An arginine on the target stood out at this site, its long, charged side chain flanked by a phenylalanine, a glutamine and another arginine from the starting binder. The target was the flagellar protein FliT from Larsenimonas rhizosphaerae, and the binder was a helical miniprotein of 83 residues.

Target sequence: MNDVEKSYQALVRITNSVLDAADNEDMERLAALRTQHDDAIQAVKAADEAAGTDAEFPDKARVLAFLIAKNEQIAVLLNQNKDHLTRESTRQQQQGKAQKAYLSQSI

Starting binder: QRRRRQLEELERFLEQQERIAEEVAEIAVRALRRARKENPEEASTAIPEIASAASAFATTPGKGSRVFGLVGIAVLILLQIAQ

A model of the two together, with the target as the first chain:
Amino acid sequence: MNDVEKSYQALVRITNSVLDAADNEDMERLAALRTQHDDAIQAVKAADEAAGTDAEFPDKARVLAFLIAKNEQIAVLLNQNKDHLTRESTRQQQQGKAQKAYLSQSI
Amino acid sequence: QRRRRQLEELERFLEQQERIAEEVAEIAVRALRRARKENPEEASTAIPEIASAASAFATTPGKGSRVFGLVGIAVLILLQIAQ
């Protein structure tokens, strides 16, 4: 596996992690992943530019299509999380925190 | 206050997601240009028609969808060339 393909696979992995965190409304994990996601895309850009014509690998079009679709899904989920949090900015969410153990560790 | 901080973090993430989507779209466009260059005869008449159709899809209105419209064009073009 060449370095360009490795950078794309790393971006795929972090993209899936971000999607999972967004799907679970895990704000703490999303915050931790944000920098890693950006670093992964910058690494892909750098590898792609450095490789020139050697940037090709067998499934590149399919990987790009996957990344495009998954980043769209992430944006949809993040907007839903924002809408949910806005509607739940009242006292009701504080009652829900007592029942969701992971929120009790948010500071 | 905690909800305000969470909302601020979501807004930062949404801004970053827009930038990342643009960067992925740019990479996809470069990949399509390379593929067209390597096989110009096969692509010379089909790609402009597909790109035009995909551009019409990208200009369809939708909230925060400008970047995803560009991404949709890139996906359609990439899938057509890869086939």
């Amino acid at each position: 596996m060449n370095d360009v393909e490795k950078s794309y696979q790393a971006l795929v992995r972090i993209t899936n992690s971000v999607l999972d965190a967004a799907d679970n409304e895990d704000m703490e994990r999303l915050a931790a992943l944000r920098t890693q996601h950006d670093d992964a895309i910058q690494a892909v850009k750098a590898a792609d530019e450095a490789a020139g014509t050697d940037a090709e690998f067998p499934d590149k079009a399919r990987v790009l299509a996957f990344l495009i679709a998954k980043n769209e899904q992430i944006a949809v989920l993040l907007n839903q999380n924002k809408d949910h949090l806005t509607r739940e900015s009242t006292r009701q969410q504080q009652q829900g925190k007592a029942q969701k153990a992971y929120l009790s560790q948010s500071i | 206050q905690r909800r305000r901080r969470q909302l601020e973090e979501l807004e930062r993430f949404l801004e970053q997601q827009e930038r990342i989507a643009e960067e992925v779209a740019e990479i996809a466009v470069r990949a399509l240009r390379r593929a067209r260059k390597e096989n110009p005869e096969e692509a010379s008449t089909a790609i402009p028609e597909i790109a035009s159709a995909a551009s019409a899809f990208a200009t369809t209105p939708g909230k925060g969808s400008r970047v995803f419209g560009l991404v949709g064009i890139a996906v359609l073009i990439l899938l057509q060339i890869a086939q």

The binder's first helix supplied most of the initial interface, running from target Leu85 past that arginine, Arg34, to Leu64. All structures and effects described here came from computation, and none was measured in an experiment.

## Step 1: positions 2 and 12

Arg2Lys and Arg12Thr were predicted to be tolerated, and the starting design remained the current lead. Binder position 2 had no stable contact either way. Thr12 removed a positive charge beside target Arg34, but salt bridges to target Asp38 and Glu56 disappeared elsewhere, perhaps offsetting that relief.

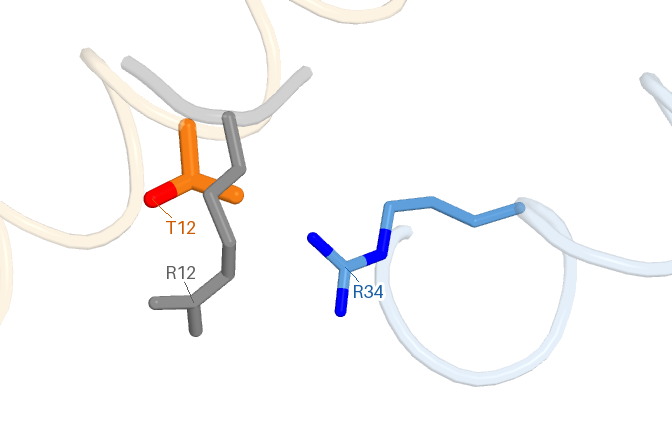
Arg12Thr beside target Arg34, with the old side chain gray, the new one orange and target residues blue. Here and below, any dashes link polar atoms that lie close in one sampled model; a bond that most other predictions lack is treated as absent in the text.

## Step 2: positions 23 and 31

Glu23Asp with Ala31Tyr gave a large predicted gain and became the current lead. Binder Ala31 had only grazed target Leu64, whereas tyrosine lay against Lys60, Ala61 and Leu64, plausibly covering nonpolar surface that a methyl group could not reach. Binder Asp23 kept the salt bridge to target Lys45, gave up a hydrogen bond to Gln42, met Ile41 and no longer sat near the negative Asp38.

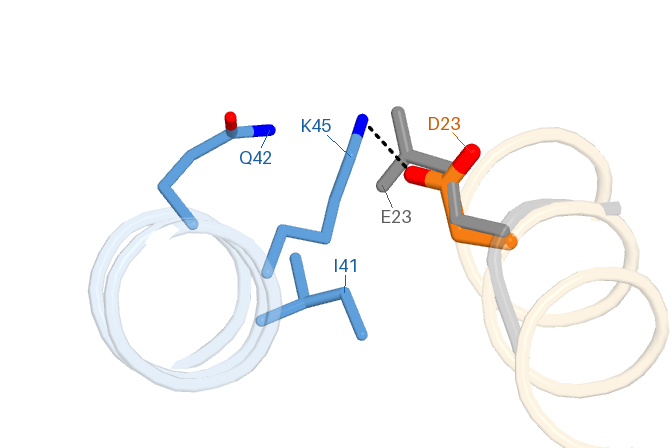
Glu23Asp with target Ile41, Gln42 and Lys45.

## Step 3: positions 31, 34 and 68

Tyr31Asp, Arg34Ala and Phe68Arg were predicted to weaken binding and were dropped. Binder Asp31 formed a salt bridge with target Lys60, Arg68 formed one with target Glu72, and Ala34 removed a like charge near Lys60. These electrostatic changes apparently could not repay the lost packing of the two aromatic rings.

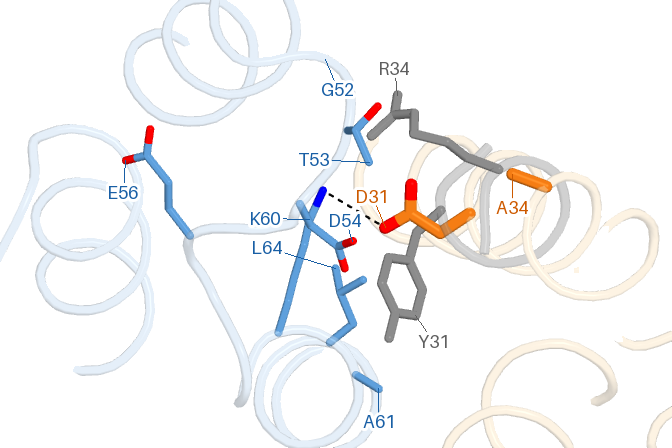
Tyr31Asp and Arg34Ala near target Thr53, Lys60, Ala61 and Leu64.

## Step 4: positions 7 and 13

Leu7Tyr and Phe13Trp left predicted binding about the same, so the current lead stood. Binder Trp13 retained the phenylalanine's contacts with target Val18, Leu30, Arg34 and Leu78, added Leu33 and His37, and hydrogen bonded to the Leu30 backbone. Binder Tyr7 kept target Lys82 but lost Leu85, so the two effects may have cancelled.

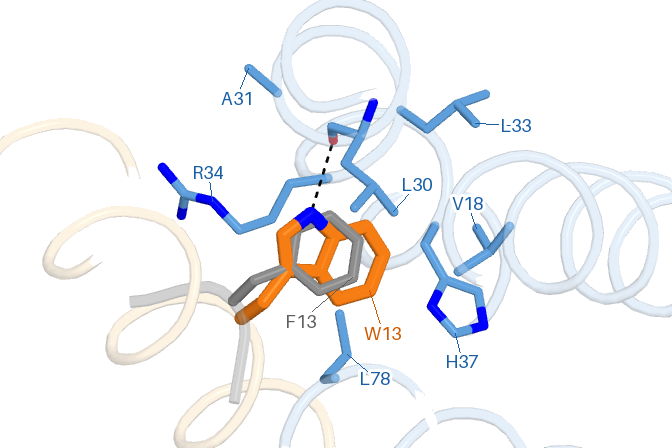
Phe13Trp among target Val18, Leu30, Leu33, Arg34, His37 and Leu78.

## Step 5: positions 23 and 63

Asp23Glu and Lys63Glu were predicted to be neutral and were not retained. Binder Glu23 recovered the hydrogen bond to target Gln42 and still paired with Lys45, while loop position 63 made no lasting contact. Either acid therefore seemed adequate, which pointed to Tyr31 as the likelier source of the gain in step 2.

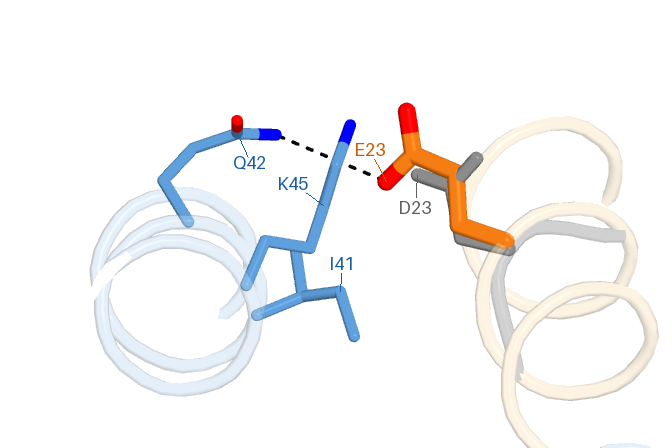
Asp23Glu with target Ile41, Gln42 and Lys45.

## Step 6: positions 13 and 42

A predicted loss followed Phe13Val and Glu42Asn, and both were discarded. Binder Val13 still touched target Leu30, Arg34 and Leu78 but fell short of Val18. Binder Asn42 removed a like charge near target Glu56, which would ordinarily help, so an underfilled hydrophobic patch was the more plausible cause.

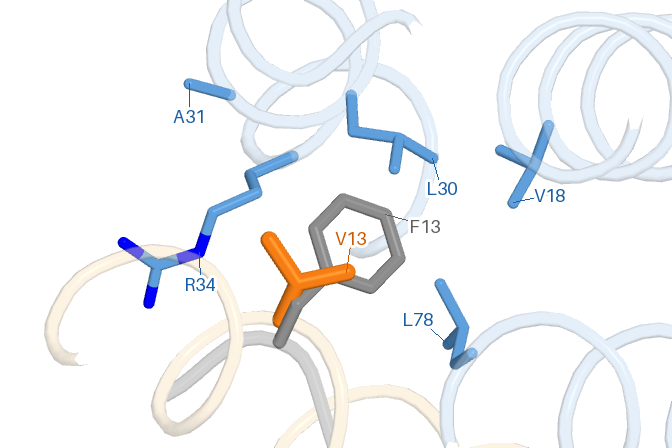
Phe13Val facing target Val18, Leu30, Arg34 and Leu78.

## Step 7: positions 17, 21 and 42

Gln17Trp, Ala21Leu and Glu42Ala were predicted to be damaging, and the current lead was kept. Binder Trp17 reached target Val18 and His37 but forfeited the glutamine's hydrogen bonds to Asn71. Binder Leu21 rested against Asn71 without replacing them, and Ala42 made no contact. Binder Gln16 also lost its bond to the target Arg34 backbone, suggesting that the bulky indole disturbed its neighbours.

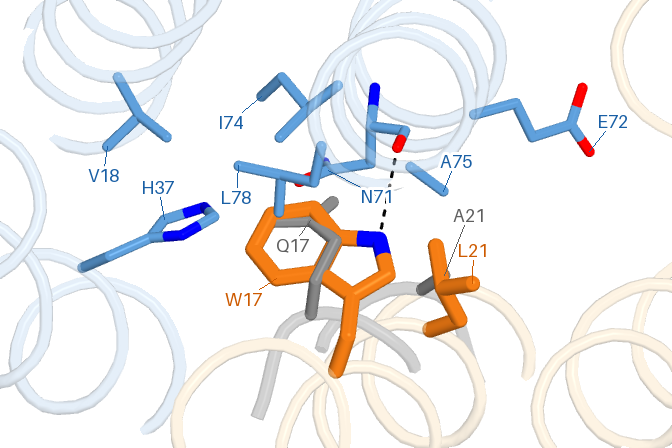
Gln17Trp and Ala21Leu near target Val18, His37, Asn71, Ile74 and Leu78.

## Step 8: positions 21 and 27

Ala21His and Ile27Arg produced no clear predicted change and were set aside. Binder His21 met target Ile68, Asn71 and Glu72. Binder Arg27 replaced the isoleucine's glancing contacts with packing against target Val44 and Lys45 and a salt bridge to Asp48. The contacts did not explain why these additions brought no benefit.

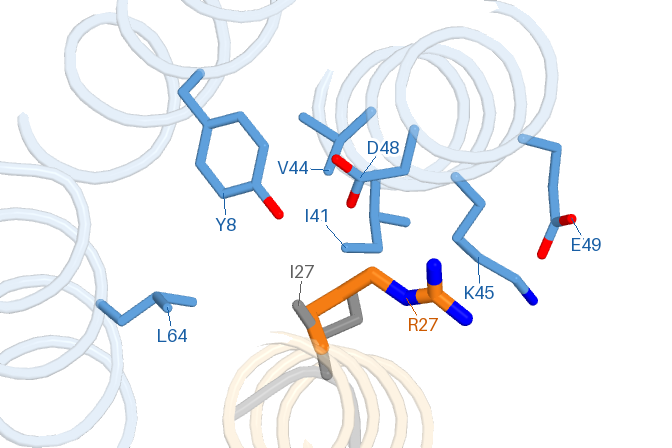
Ile27Arg near target Val44, Lys45 and Asp48.

## Step 9: positions 53 and 57

Ala53Leu and Phe57Ala, in the binder's second helix, were predicted to weaken binding and were not adopted. Binder Leu53 extended from target Ala65 to Ala69, while Ala57 lost Ala69 and kept only Glu72. Binder Ile50 also left target Ala61, so the redistributed bulk may have altered how this helix sat.

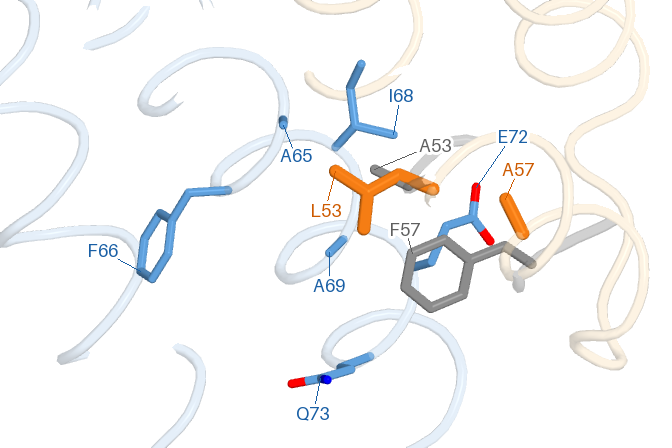
Ala53Leu and Phe57Ala opposite target Ala65, Ala69 and Glu72.

## Step 10: positions 11, 49 and 57

Glu11Asp, Glu49Arg and Phe57Arg were predicted to be tolerated, leaving the current lead in place. Binder Asp11 preserved the salt bridge to target Lys82. Binder Arg49 surrendered the one to target Arg62 but lay along Ala61, Arg62 and Ala65, while Arg57 traded contact with target Ala69 for a bridge to Glu72. The exchanges seemed to balance.

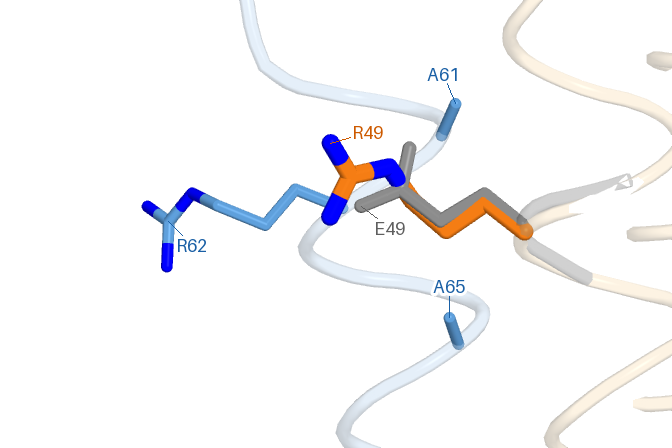
Glu49Arg beside target Ala61, Arg62 and Ala65.

## Step 11: positions 31, 34 and 57

Tyr31Ala, Arg34Glu and Phe57Ile brought a large predicted loss and were rejected. Binder Ala31 only brushed target Lys60 and Leu64. Binder Glu34 stayed against target Thr53, and Ile57 touched target Ile68 and Glu72 while losing Ala69. Removal of the tyrosine was the strongest suspect, consistent with steps 2 and 3.

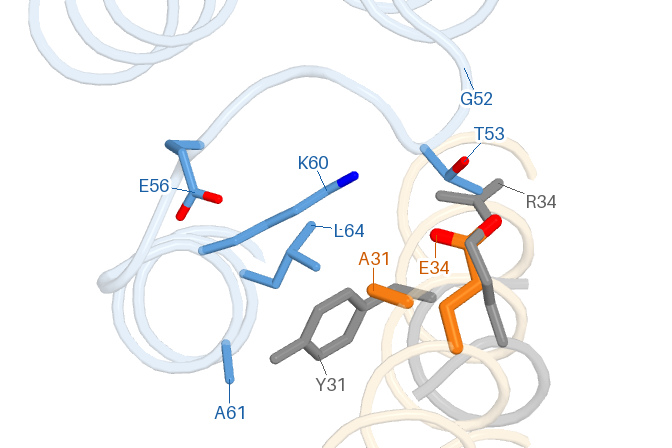
Tyr31Ala and Arg34Glu near target Thr53, Lys60, Ala61 and Leu64.

## Step 12: positions 50, 63 and 68

Ile50Gly, Lys63Arg and Phe68Glu were predicted to be damaging and went no further. Binder Gly50 lost target Ala61, Glu68 lost target Glu72, and position 63 stayed out of contact. The salt bridge from binder Glu49 to target Arg62 also vanished. Glycine may have loosened the helix, and Glu72 would be expected to repel another acid.

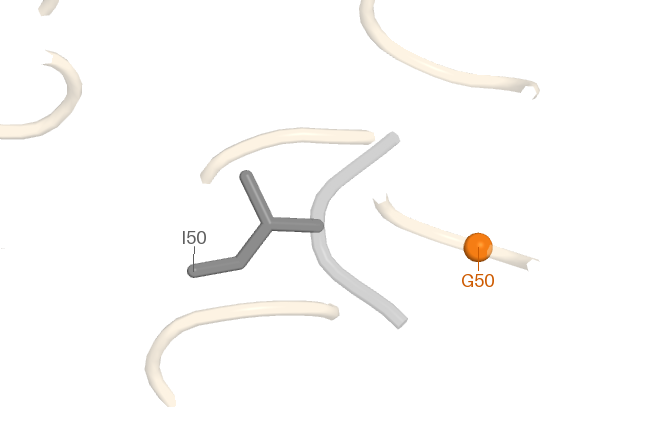
Ile50Gly, with the old binder laid onto the new pose and no target residue close enough to draw.

## Step 13: positions 17, 21 and 57

Gln17Leu, Ala21Gln and Phe57Ala were predicted to be advantageous, and this design became the current lead. Binder Leu17 settled against target Asn71, Ile74 and Ala75. Binder Gln21 took over hydrogen bonding to Asn71 and also bonded to the target Ile68 backbone. Binder Ala57 again kept only target Glu72, as in step 9, so the new arrangement around Asn71 seemed the likelier source of the gain.

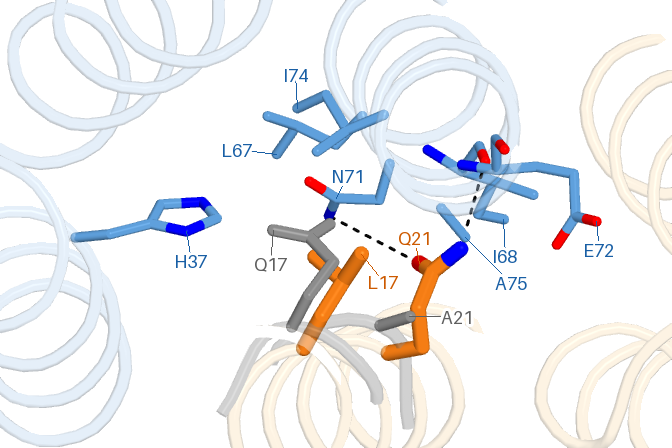
Gln17Leu and Ala21Gln around target Ile68, Asn71, Ile74 and Ala75.

## Step 14: positions 17 and 20

Predicted binding hardly moved with Leu17Ile and Ile20Thr, and neither was carried forward. Binder Ile17 held target Asn71 and Ile74 but not Ala75, while Thr20 kept the isoleucine's contacts with target His37 and Ile41. Both positions appeared to accept modest changes of shape.

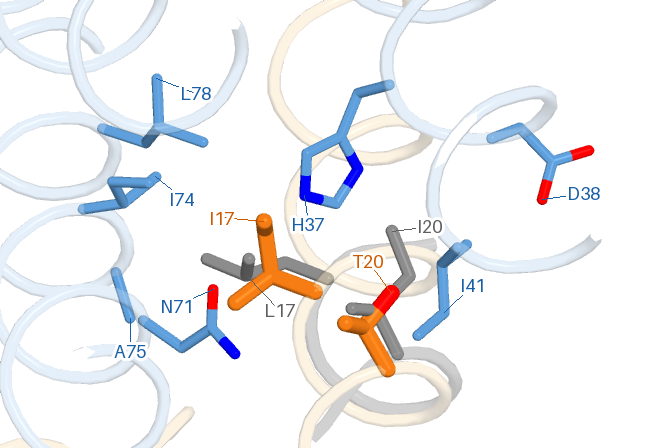
Leu17Ile and Ile20Thr near target His37, Ile41, Asn71 and Ile74.

## Step 15: positions 16 and 24

Gln16Tyr and Val24Leu resulted in a predicted loss, so the current lead held. Binder Tyr16 exchanged a hydrogen bond to the target Arg34 backbone for bonds to His37 and the Asp38 backbone, and Leu24 spread over target Leu67, Ile68 and Asn71. However, binder Leu17 lost contact with Asn71 and Gln21 lost its hydrogen bond there, possibly through crowding.

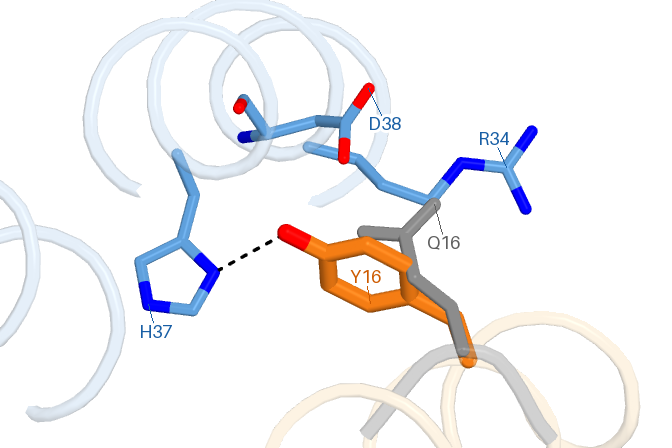
Gln16Tyr with target Arg34, His37 and Asp38.

## Step 16: positions 16 and 17

Gln16Leu and Leu17Phe were predicted to weaken binding and were left behind. Binder Leu16 still lay against target Arg34 and Asp38 but could not hydrogen bond to the Arg34 backbone. Binder Phe17 added target His37 and Leu78. As in step 7, a ring at position 17 coincided with loss of that bond, and either could have been responsible.

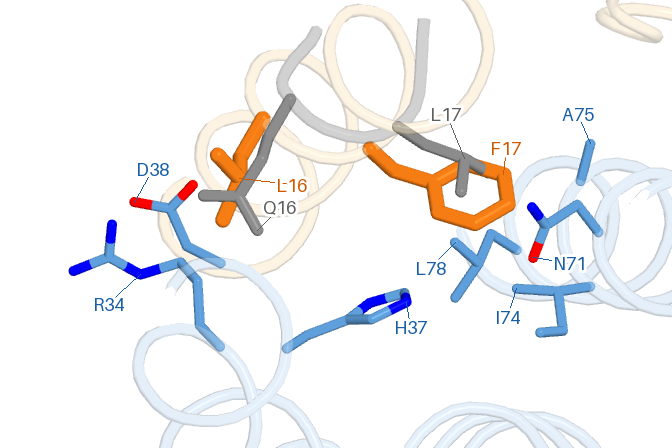
Gln16Leu and Leu17Phe near target Arg34, His37, Asp38, Ile74 and Leu78.

## Step 17: positions 21 and 34

Gln21Phe and Arg34Asn were predicted to strengthen binding, making this the current lead. Binder Phe21 gave up the glutamine's hydrogen bonds and lay against target Ile68 and Asn71, while Asn34 lost the arginine's bond to the target Gly52 backbone. In the binder's third helix, Leu70 now met target Glu72 and Ile77 met target Ile68. Better nonpolar burial around Ile68 plausibly outweighed the lost bonds.

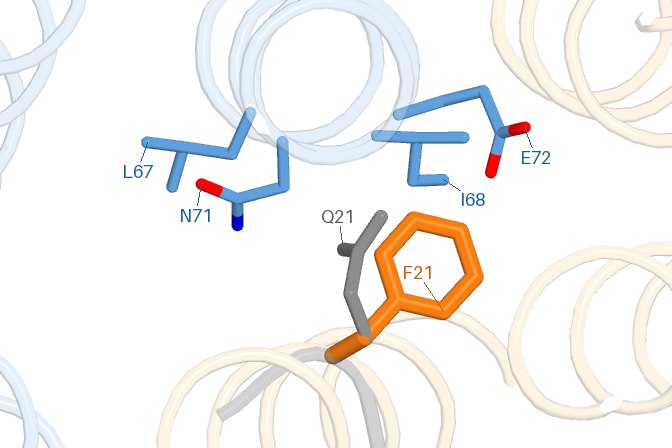
Gln21Phe beside target Leu67, Ile68, Asn71 and Glu72.

## Step 18: positions 10 and 31

Leu10Val and Tyr31His were predicted to be severely damaging and were not kept. Binder Val10 lost target Met27 and Asn81, touching Leu78 and Lys82, and Glu11 lost its salt bridge to Lys82. Binder His31 retained the tyrosine's partners, target Lys60, Ala61 and Leu64, though its smaller, more polar ring may have covered them less well.

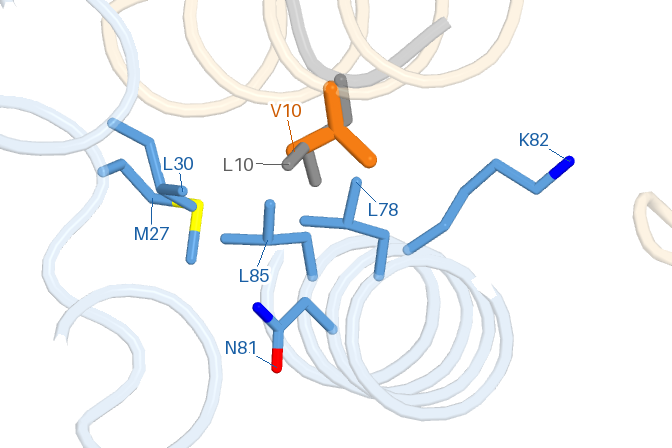
Leu10Val near target Met27, Leu78, Asn81 and Lys82.

## Step 19: positions 27, 31 and 74

Ile27Leu, Tyr31His and Ala74Leu gave a large predicted loss and were dropped. Binder Leu27 shifted from target Leu64 to Asp48, His31 added a hydrogen bond to target Glu56, and Leu74 only skimmed target Ile68. The third-helix contacts gained in step 17 disappeared. Histidine was common to this step and the previous one, which implicated it without isolating it.

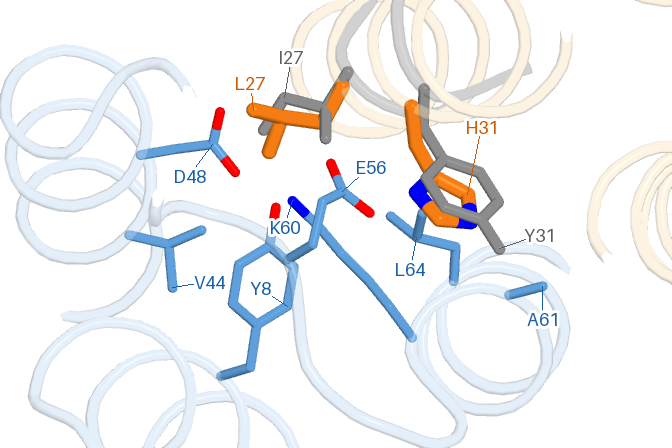
Tyr31His and Ile27Leu near target Asp48, Glu56, Lys60, Ala61 and Leu64.

## What the predictions favored

The best design came from step 17 and carried Gln17Leu, Ala21Phe, Glu23Asp, Ala31Tyr, Arg34Asn and Phe57Ala relative to the start. It showed a large predicted gain over the starting binder, and its interface was modelled with confidence.

Final binder: QRRRRQLEELERFLEQLERIFEDVAEIAVRYLRNARKENPEEASTAIPEIASAASAAATTPGKGSRVFGLVGIAVLILLQIAQ

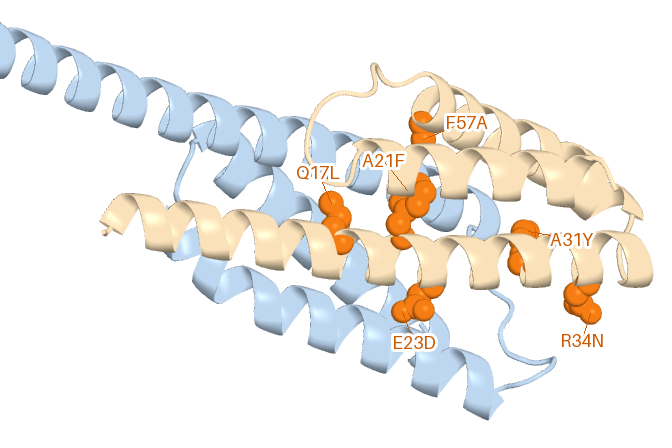
The final complex, with the target pale blue, the binder pale orange and side chains that differ from the start as orange spheres.

The predictions favored a long binder helix with well-fitted nonpolar side chains, although replacements always came in groups and individual roles remained inferences. The clearest preference was for tyrosine at binder position 31, over target Lys60, Ala61 and Leu64. Also favored were a large aromatic at 13 reaching target Val18, Leu30 and Leu78, leucine or isoleucine at 17 against target Ile74, and phenylalanine at 21 against target Ile68 and Asn71. Leucine at 10, by target Met27, and isoleucine at 50, by target Ala61 and Leu64, appeared worth keeping.

Among polar groups, the predictions supported binder Gln16 bonded to the target Arg34 backbone, and accepted either acid at binder positions 11 and 23, facing target Lys82 and Lys45 respectively. They disfavored designs with alanine, aspartate or histidine at binder position 31, smaller side chains at 10, 13 or 50, or aromatic rings at 17. Extra salt bridges brought no clear predicted advantage, least of all where they displaced aromatic packing.